# Minibinder design review: RcoM

The target is the CO-responsive transcriptional regulator RcoM from Rikenella, possibly a single domain of it.

Target sequence: MDKRYFLRYRQSASAYAAPHRRIRPGWRDAFSGDAGLAAASENAGLQQSIFIKEKERFRKIDFQTILFVEALGSYCCVHLDGGHDMTLSFTLAEITPKLQSGAFLRVHRSYIVNIDRIDAFIGNTLCIGQHRIPVSKQHRSEVMRKFNILGSAR

Starting binder: QPEAFVIDFREYGMDAEQARLARRAFFREVRRFGVRDPEDVERYLRLFGEAIKKEGARTKRDIERIAKEVIEQQQQ

Predicted structure:
Amino acid sequence: MDKRYFLRYRQSASAYAAPHRRIRPGWRDAFSGDAGLAAASENAGLQQSIFIKEKERFRKIDFQTILFVEALGSYCCVHLDGGHDMTLSFTLAEITPKLQSGAFLRVHRSYIVNIDRIDAFIGNTLCIGQHRIPVSKQHRSEVMRKFNILGSAR
Amino acid sequence: QPEAFVIDFREYGMDAEQARLARRAFFREVRRFGVRDPEDVERYLRLFGEAIKKEGARTKRDIERIAKEVIEQQQQ
């Protein structure tokens, strides 16, 4: 039985997508109690996710799978890992309260980005995978404050 | 209650950039025609995807034309 390899396979397959879904953080928080361990993992998942109604069910979308949200008039498109997306009947202003617990930042009148998914910043453009997301002049200072730049005084 | 649509334009042979262009074109026409019912929007979006696939549309001009035609035909 390869139980240790099976556990490492899960960690390897979803290391960045599942730190809050894995039990690993709970081992480091042993002094938080065993009930706190399980509850913290589920609470972290629920606090780091959004439930979206899709016909007869609510679908859980983990924040770590969200790259950015794009305005489409009265609708928005949530861009996910793997090139998938979801169209929602909500404006950016309407979805914003549901993203408050995550590392999301409005960077443009048309874009909310997941700061944890930014690959690079070039001029006024965020690189998120193959996507290039403009940063408005109004938001530039706030966005730049989020970057931990090697060699800066911060 | 507003609902989410899960439509993957890559199933219709589009790359990510084409899919983004297609979504923008489609929702511009939704706004222009004043389509408000989410069930209609979802249905029209699926019809749009099928039309894109059938024609093999890849250029901005063709994608924009198909978006307009699909919604216009449904609004008659």

Every structure and outcome here is a computed prediction of the interface, and none is a laboratory measurement.

## The binder's N-terminal region and helices

Candidate 1 is P2Q+R23F. Binder P2 rests on target F90, while R23, in helix 1, lies against target C77 and forms a salt bridge with D85. The modelled interface deteriorates. No reliable pose emerges, and either edit could be responsible.

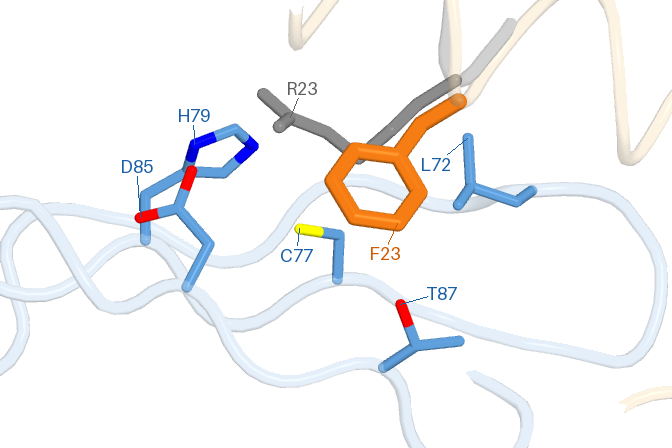
R23F beside target L72, C77 and D85, with the old side chain gray, the new one orange and target residues blue. Each close-up shows one of several predicted models, with close polar atoms joined by dashes; the discussion ignores those that don't recur across predictions.

Candidate 2 is F5M+R23Y+F27P+E42A. Besides R23, it replaces F5 and F27, which both touch target Y75 and T87, and E42, which grazes target K55. The modelled interface deteriorates, with no dependable placement. Proline may disrupt helix 1, though it is only one suspect.

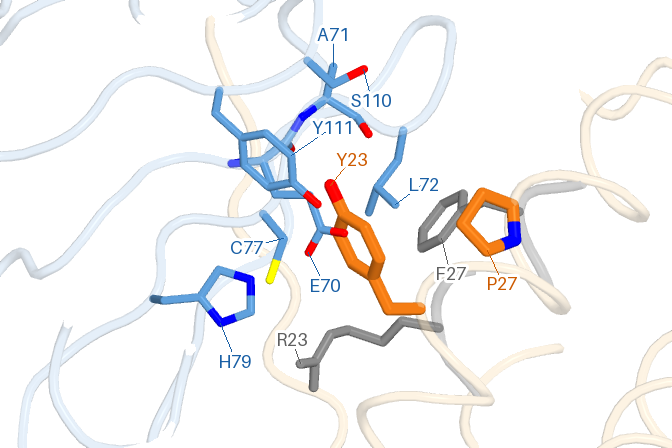
R23Y and F27P laid onto the parent's pose near target E70, L72 and C77.

Candidate 3, E3D+R10F, edits two loops. E3 hydrogen-bonds to the backbone of target K55, and R10 brushes target G82 and G83. The modelled interface holds about level, so the starting design remains the parent. D3 contacts target K53, S89 and F90, and F10 lies on the glycines, without evident net benefit.

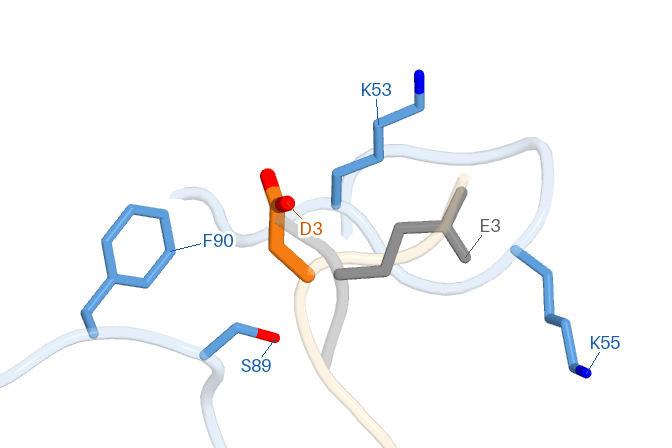
E3D with target K53, K55, S89 and F90.

Candidate 4 is F5W+R24M+P38Y+V41L. F5, P38 and V41 all meet target Y75, P38 only faintly, while R24 bonds with target E70 and Y111. Here the modelled interface deteriorates and the pose is uncertain. Crowding around Y75 or the lost E70 salt bridge could contribute.

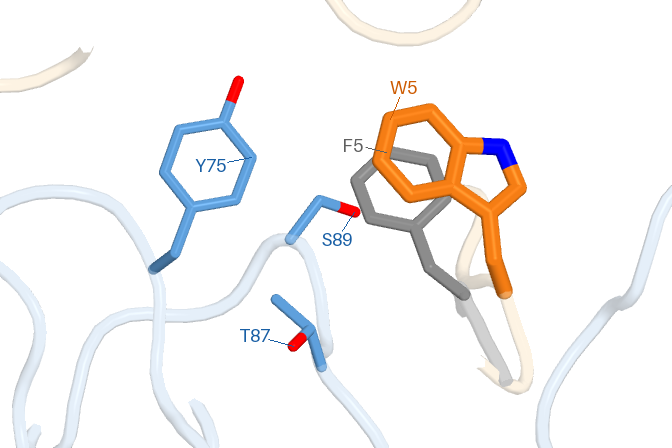
F5W near target Y75, T87 and S89.

In candidate 5, D8Y+A16L, D8 starts with a hydrogen bond to target H84, and A16 has no consistent contact. The modelled interface deteriorates. Without a trustworthy pose, a poor fit for tyrosine beside H84 is only a guess.

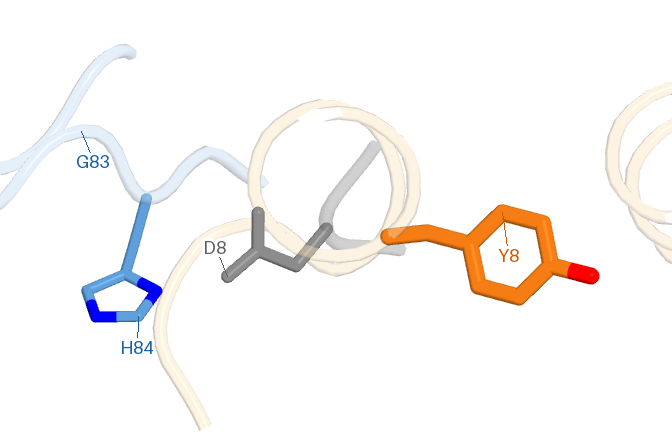
D8Y overlaid on the parent's pose by target G83 and H84.

## The helices and the target's strands

Candidate 6, R23Q+P38M, replaces the arginine paired with target D85 and the helix 2 proline grazing target Y75. The modelled interface improves, making this the new parent. Q23 lies against target L72 and C77, and M38 reaches across Y75, L88 and S89. Binder E3 also gains a backbone bond to S89. Better packing plausibly outweighs the lost salt bridge, though the edits' shares are unknown.

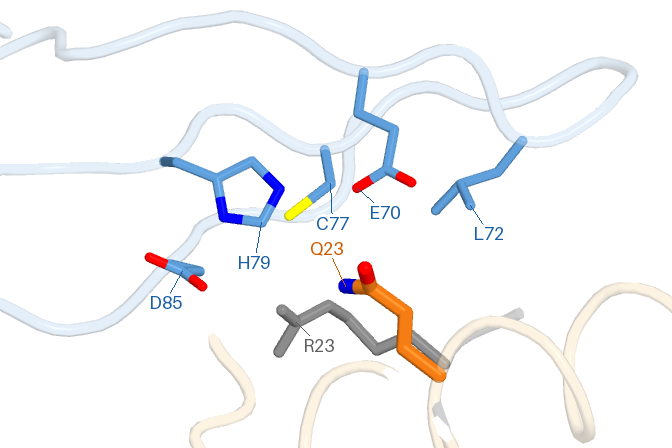
R23Q among target L72, C77, H79 and D85.

Candidate 7 is V6T+R20W+F33Y+Q74A. V6 touches target H84 and M86, R20 forms a salt bridge with target E70, and binder F33 and Q74 have no lasting contacts. The modelled interface improves greatly, and all four edits carry forward. T6 hydrogen-bonds to target E54 and R59. W20 settles against target F68, E70, Y111, H131, R132 and I133, and hydrogen-bonds to E70. Tryptophan's broad ring and NH group seem suited to that mixed surface, but no edit is isolated. Y33 and A74 stay clear of the target.

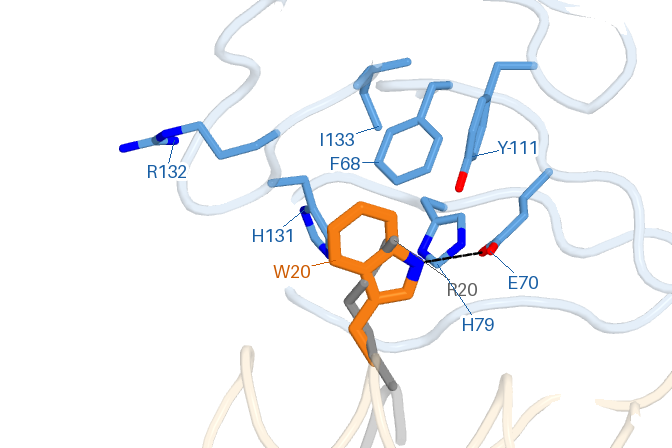
R20W with target F68, E70, Y111, H131, R132 and I133.

Candidate 8 is F5D+M38Y. F5 now packs and pairs backbones with target T87, while M38 covers target Y75, L88 and S89. The modelled interface deteriorates sharply, and no convincing pose remains. A charge in the strand may be costly, as may a rigid ring replacing flexible methionine.

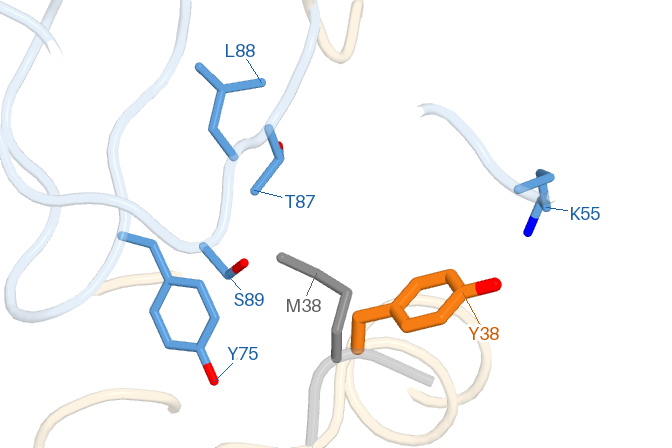
M38Y superposed on the parent's pose near target Y75, L88 and S89.

Candidate 9, F5Y+F27R, changes both phenylalanines on target T87; F27 also touches target L72 and Y75. A large deterioration of the modelled interface follows, leaving the pose unresolved. Arginine probably suits this greasy patch poorly, although Y5 could share the blame.

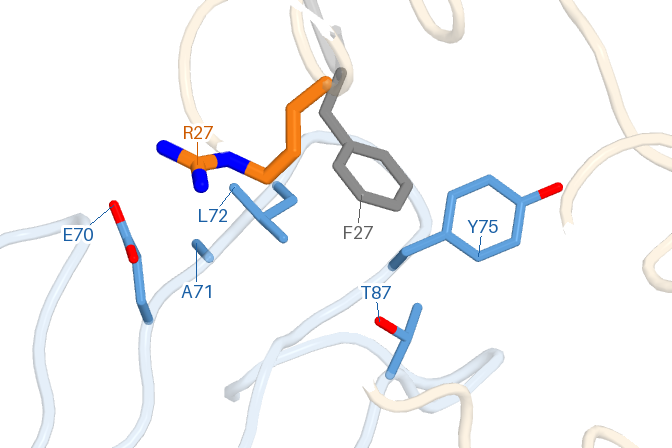
F27R placed on the parent's pose beside target L72, Y75 and T87.

## The binder's strand and flanking loops

Candidate 10 is D8N alone, at a loop residue that touches and hydrogen-bonds to target H84. The modelled interface improves, and this becomes the parent. N8 keeps those contacts, adds packing on target G83 and bonds to the G82 backbone, a role binder R10 gives up. The likely reason is that an amide can donate a hydrogen bond where aspartate cannot.

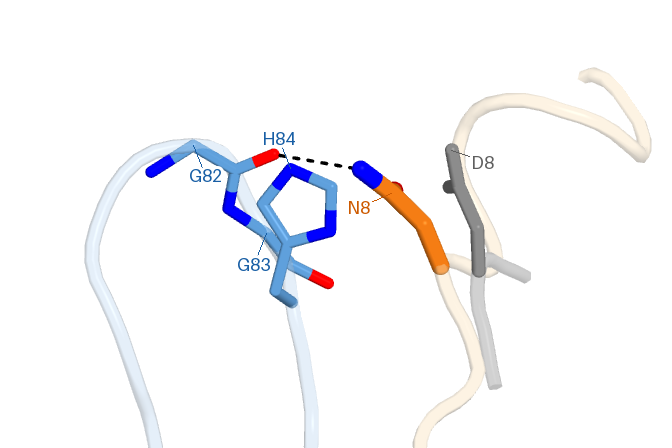
D8N with target G82, G83 and H84.

Candidate 11 is A4S+D40L. A4 pairs backbones with target K53 and touches M86, whereas D40 makes no regular contact. The modelled interface deteriorates severely. S4 bonds to the K53 backbone and sits against target M86 and L88, L40 finds no partner, and binder W20 loses target F68 and I133. A hydroxyl among nonpolar neighbours may unsettle the strand, but L40 could also matter.

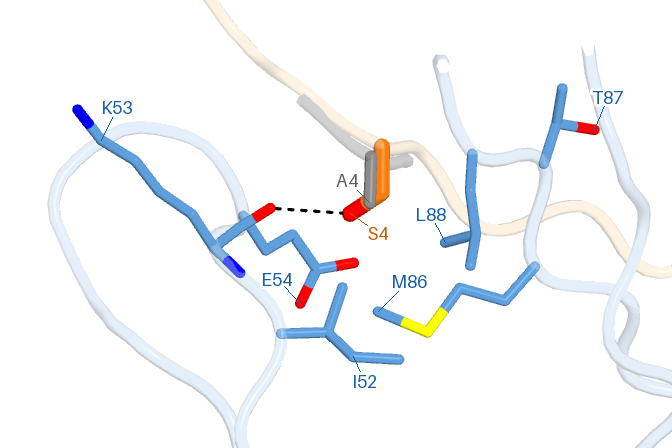
A4S near target K53, M86 and L88.

Candidate 12, E3R+E42L, removes two acids. E3 touches target K53 and F90 and bonds to S89, while E42 now forms a salt bridge with target K55. The modelled interface deteriorates. R3 adds contacts with target I52 and S89, but L42 loses K55 and binder T6 loses target R59. Shedding negative charge near the target's lysines may be the cost.

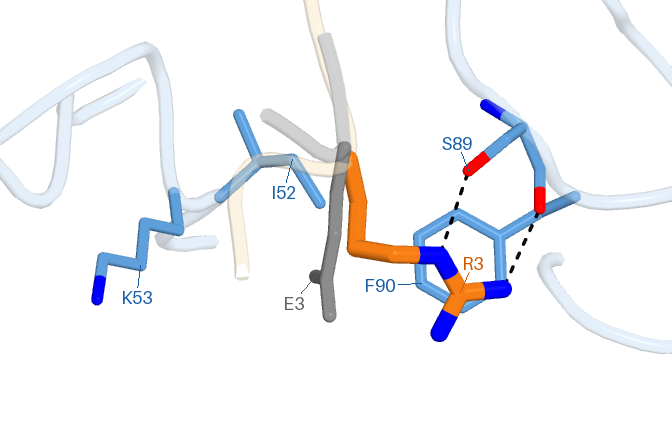
E3R with target I52, K53, S89 and F90.

## Helix 1 and the N-terminal loops

Candidate 13, Q23D, replaces a glutamine that touches target L72 and C77 and now hydrogen-bonds to H79. The modelled interface deteriorates drastically. The binder adopts a different pose, with D23 forming a salt bridge to target K60. A short acid is probably unwelcome at the original site, near target E70 and D85.

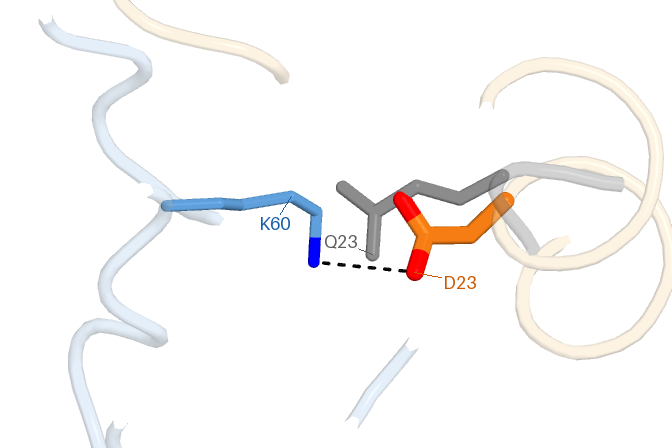
Q23D beside target K60, with the old binder laid onto the new pose.

Candidate 14, F27Y, adds a hydroxyl to the ring on target L72, Y75 and T87. The modelled interface is essentially unchanged, and the parent stays. Y27 keeps the packing and hydrogen-bonds to T87, perhaps just repaying the cost of taking its hydroxyl out of water.

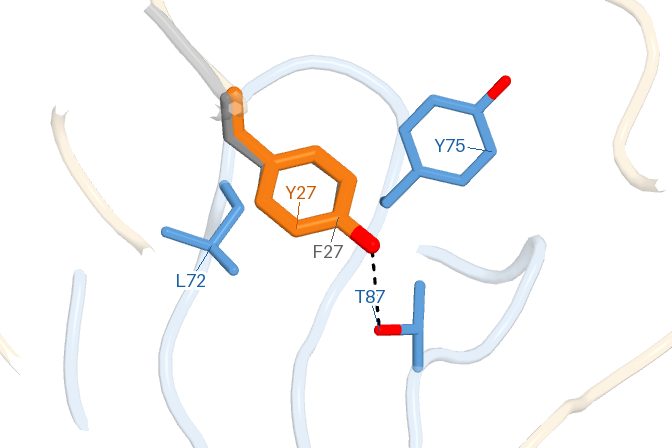
F27Y against target L72, Y75 and T87.

Candidate 15 is F9R, at a loop residue that only skims target G83 and D85. The modelled interface deteriorates steeply. R9 has no stable contact, the pose shifts, and binder T6 loses its bonds to target E54. F9's slight contacts do not explain this; it may support the binder's own fold.

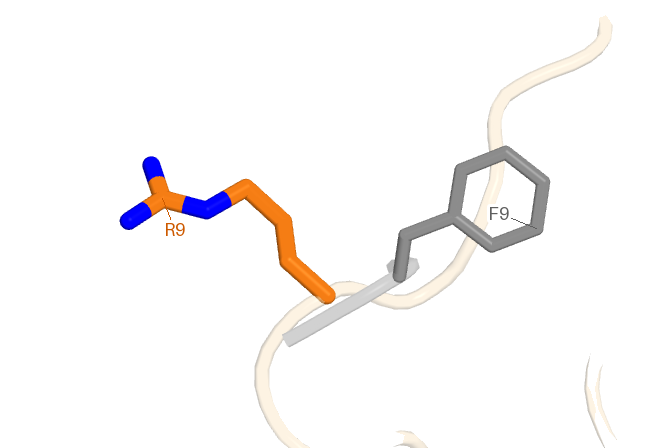
F9R, with the old binder laid onto the new pose and no target residue close enough to draw.

Candidate 16 is P2E+E3T+R10H+Q23Y. In the parent, P2 grazes target K55, E3 meets K53, S89 and F90, R10 touches G82, and Q23 contacts L72, C77 and H79. Together, the edits make the modelled interface deteriorate heavily. E2 gains a salt bridge to K55 and T3 keeps S89 and F90, but H10 scarcely reaches G82, Y23 lacks the H79 bond, and binder N8 loses G82 and G83. Tyrosine's bulk is one possible cause.

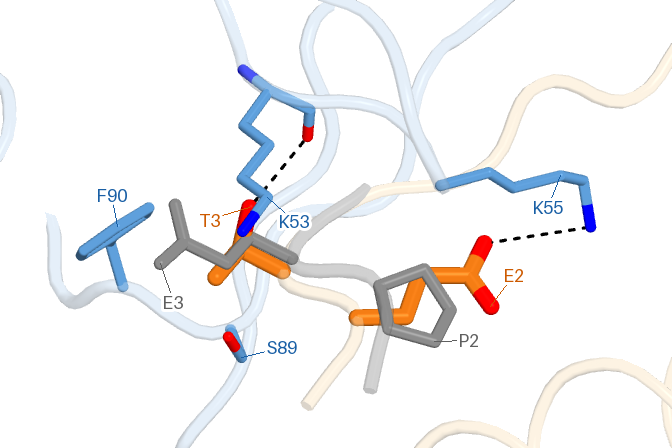
E3T and P2E near target K53, K55, S89 and F90.

Candidate 17, E3L, isolates the glutamate beside target K53, S89 and F90. The modelled interface deteriorates. L3 keeps backbone pairing with S89 but loses the packing on K53 and F90, and binder N8 loses its bond to target G82. An acid near K53 may help position this whole segment.

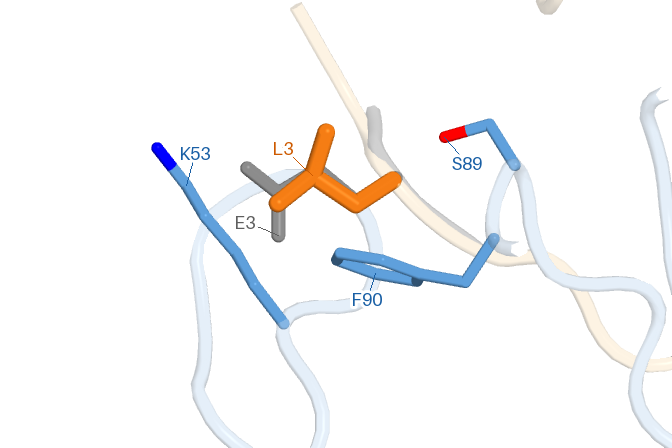
E3L with target K53, S89 and F90.

## The assembled interface

The best design is candidate 10, carrying V6T+D8N+R20W+R23Q+F33Y+P38M+Q74A. Its modelled interface is confidently predicted and greatly improved over the start.

Final binder: QPEAFTINFREYGMDAEQAWLAQRAFFREVRRYGVRDMEDVERYLRLFGEAIKKEGARTKRDIERIAKEVIEQAQQ

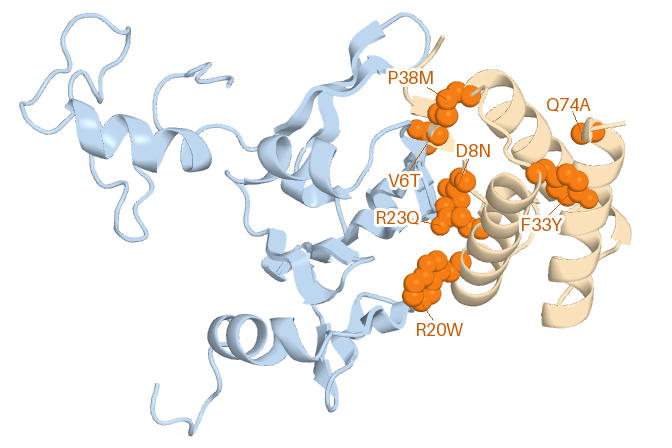
The final complex, with the target pale blue, the binder pale orange and side chains that differ from the start as orange spheres.

## What RcoM wants from a binder

The predictions favor a binder strand whose A4, F5 and I7 pair backbones with target K53, T87 and D85. Around that strand, they favor an acid at binder position 3, threonine at 6 for target E54 and R59, and asparagine at 8 for target G82 and H84. Binder F9 is worth keeping despite its slight contact.

On the helices, they favor tryptophan at binder position 20 against target F68, Y111 and I133, and neutral glutamine at 23 beside target C77 and H79. Phenylalanine or tyrosine at 27 suits target L72, Y75 and T87. Methionine at 38 covers target Y75 and L88, and E42 pairs with target K55. Support for T6, W20, M38 and E42 comes only from combined edits.

The clearest things to avoid are Q23D, F9R and E3L, each unfavorable alone. Replacing F5, serine at 4, aromatics at 23 or 38, and proline or arginine at 27 also appear only in candidates that deteriorate, though always alongside other edits.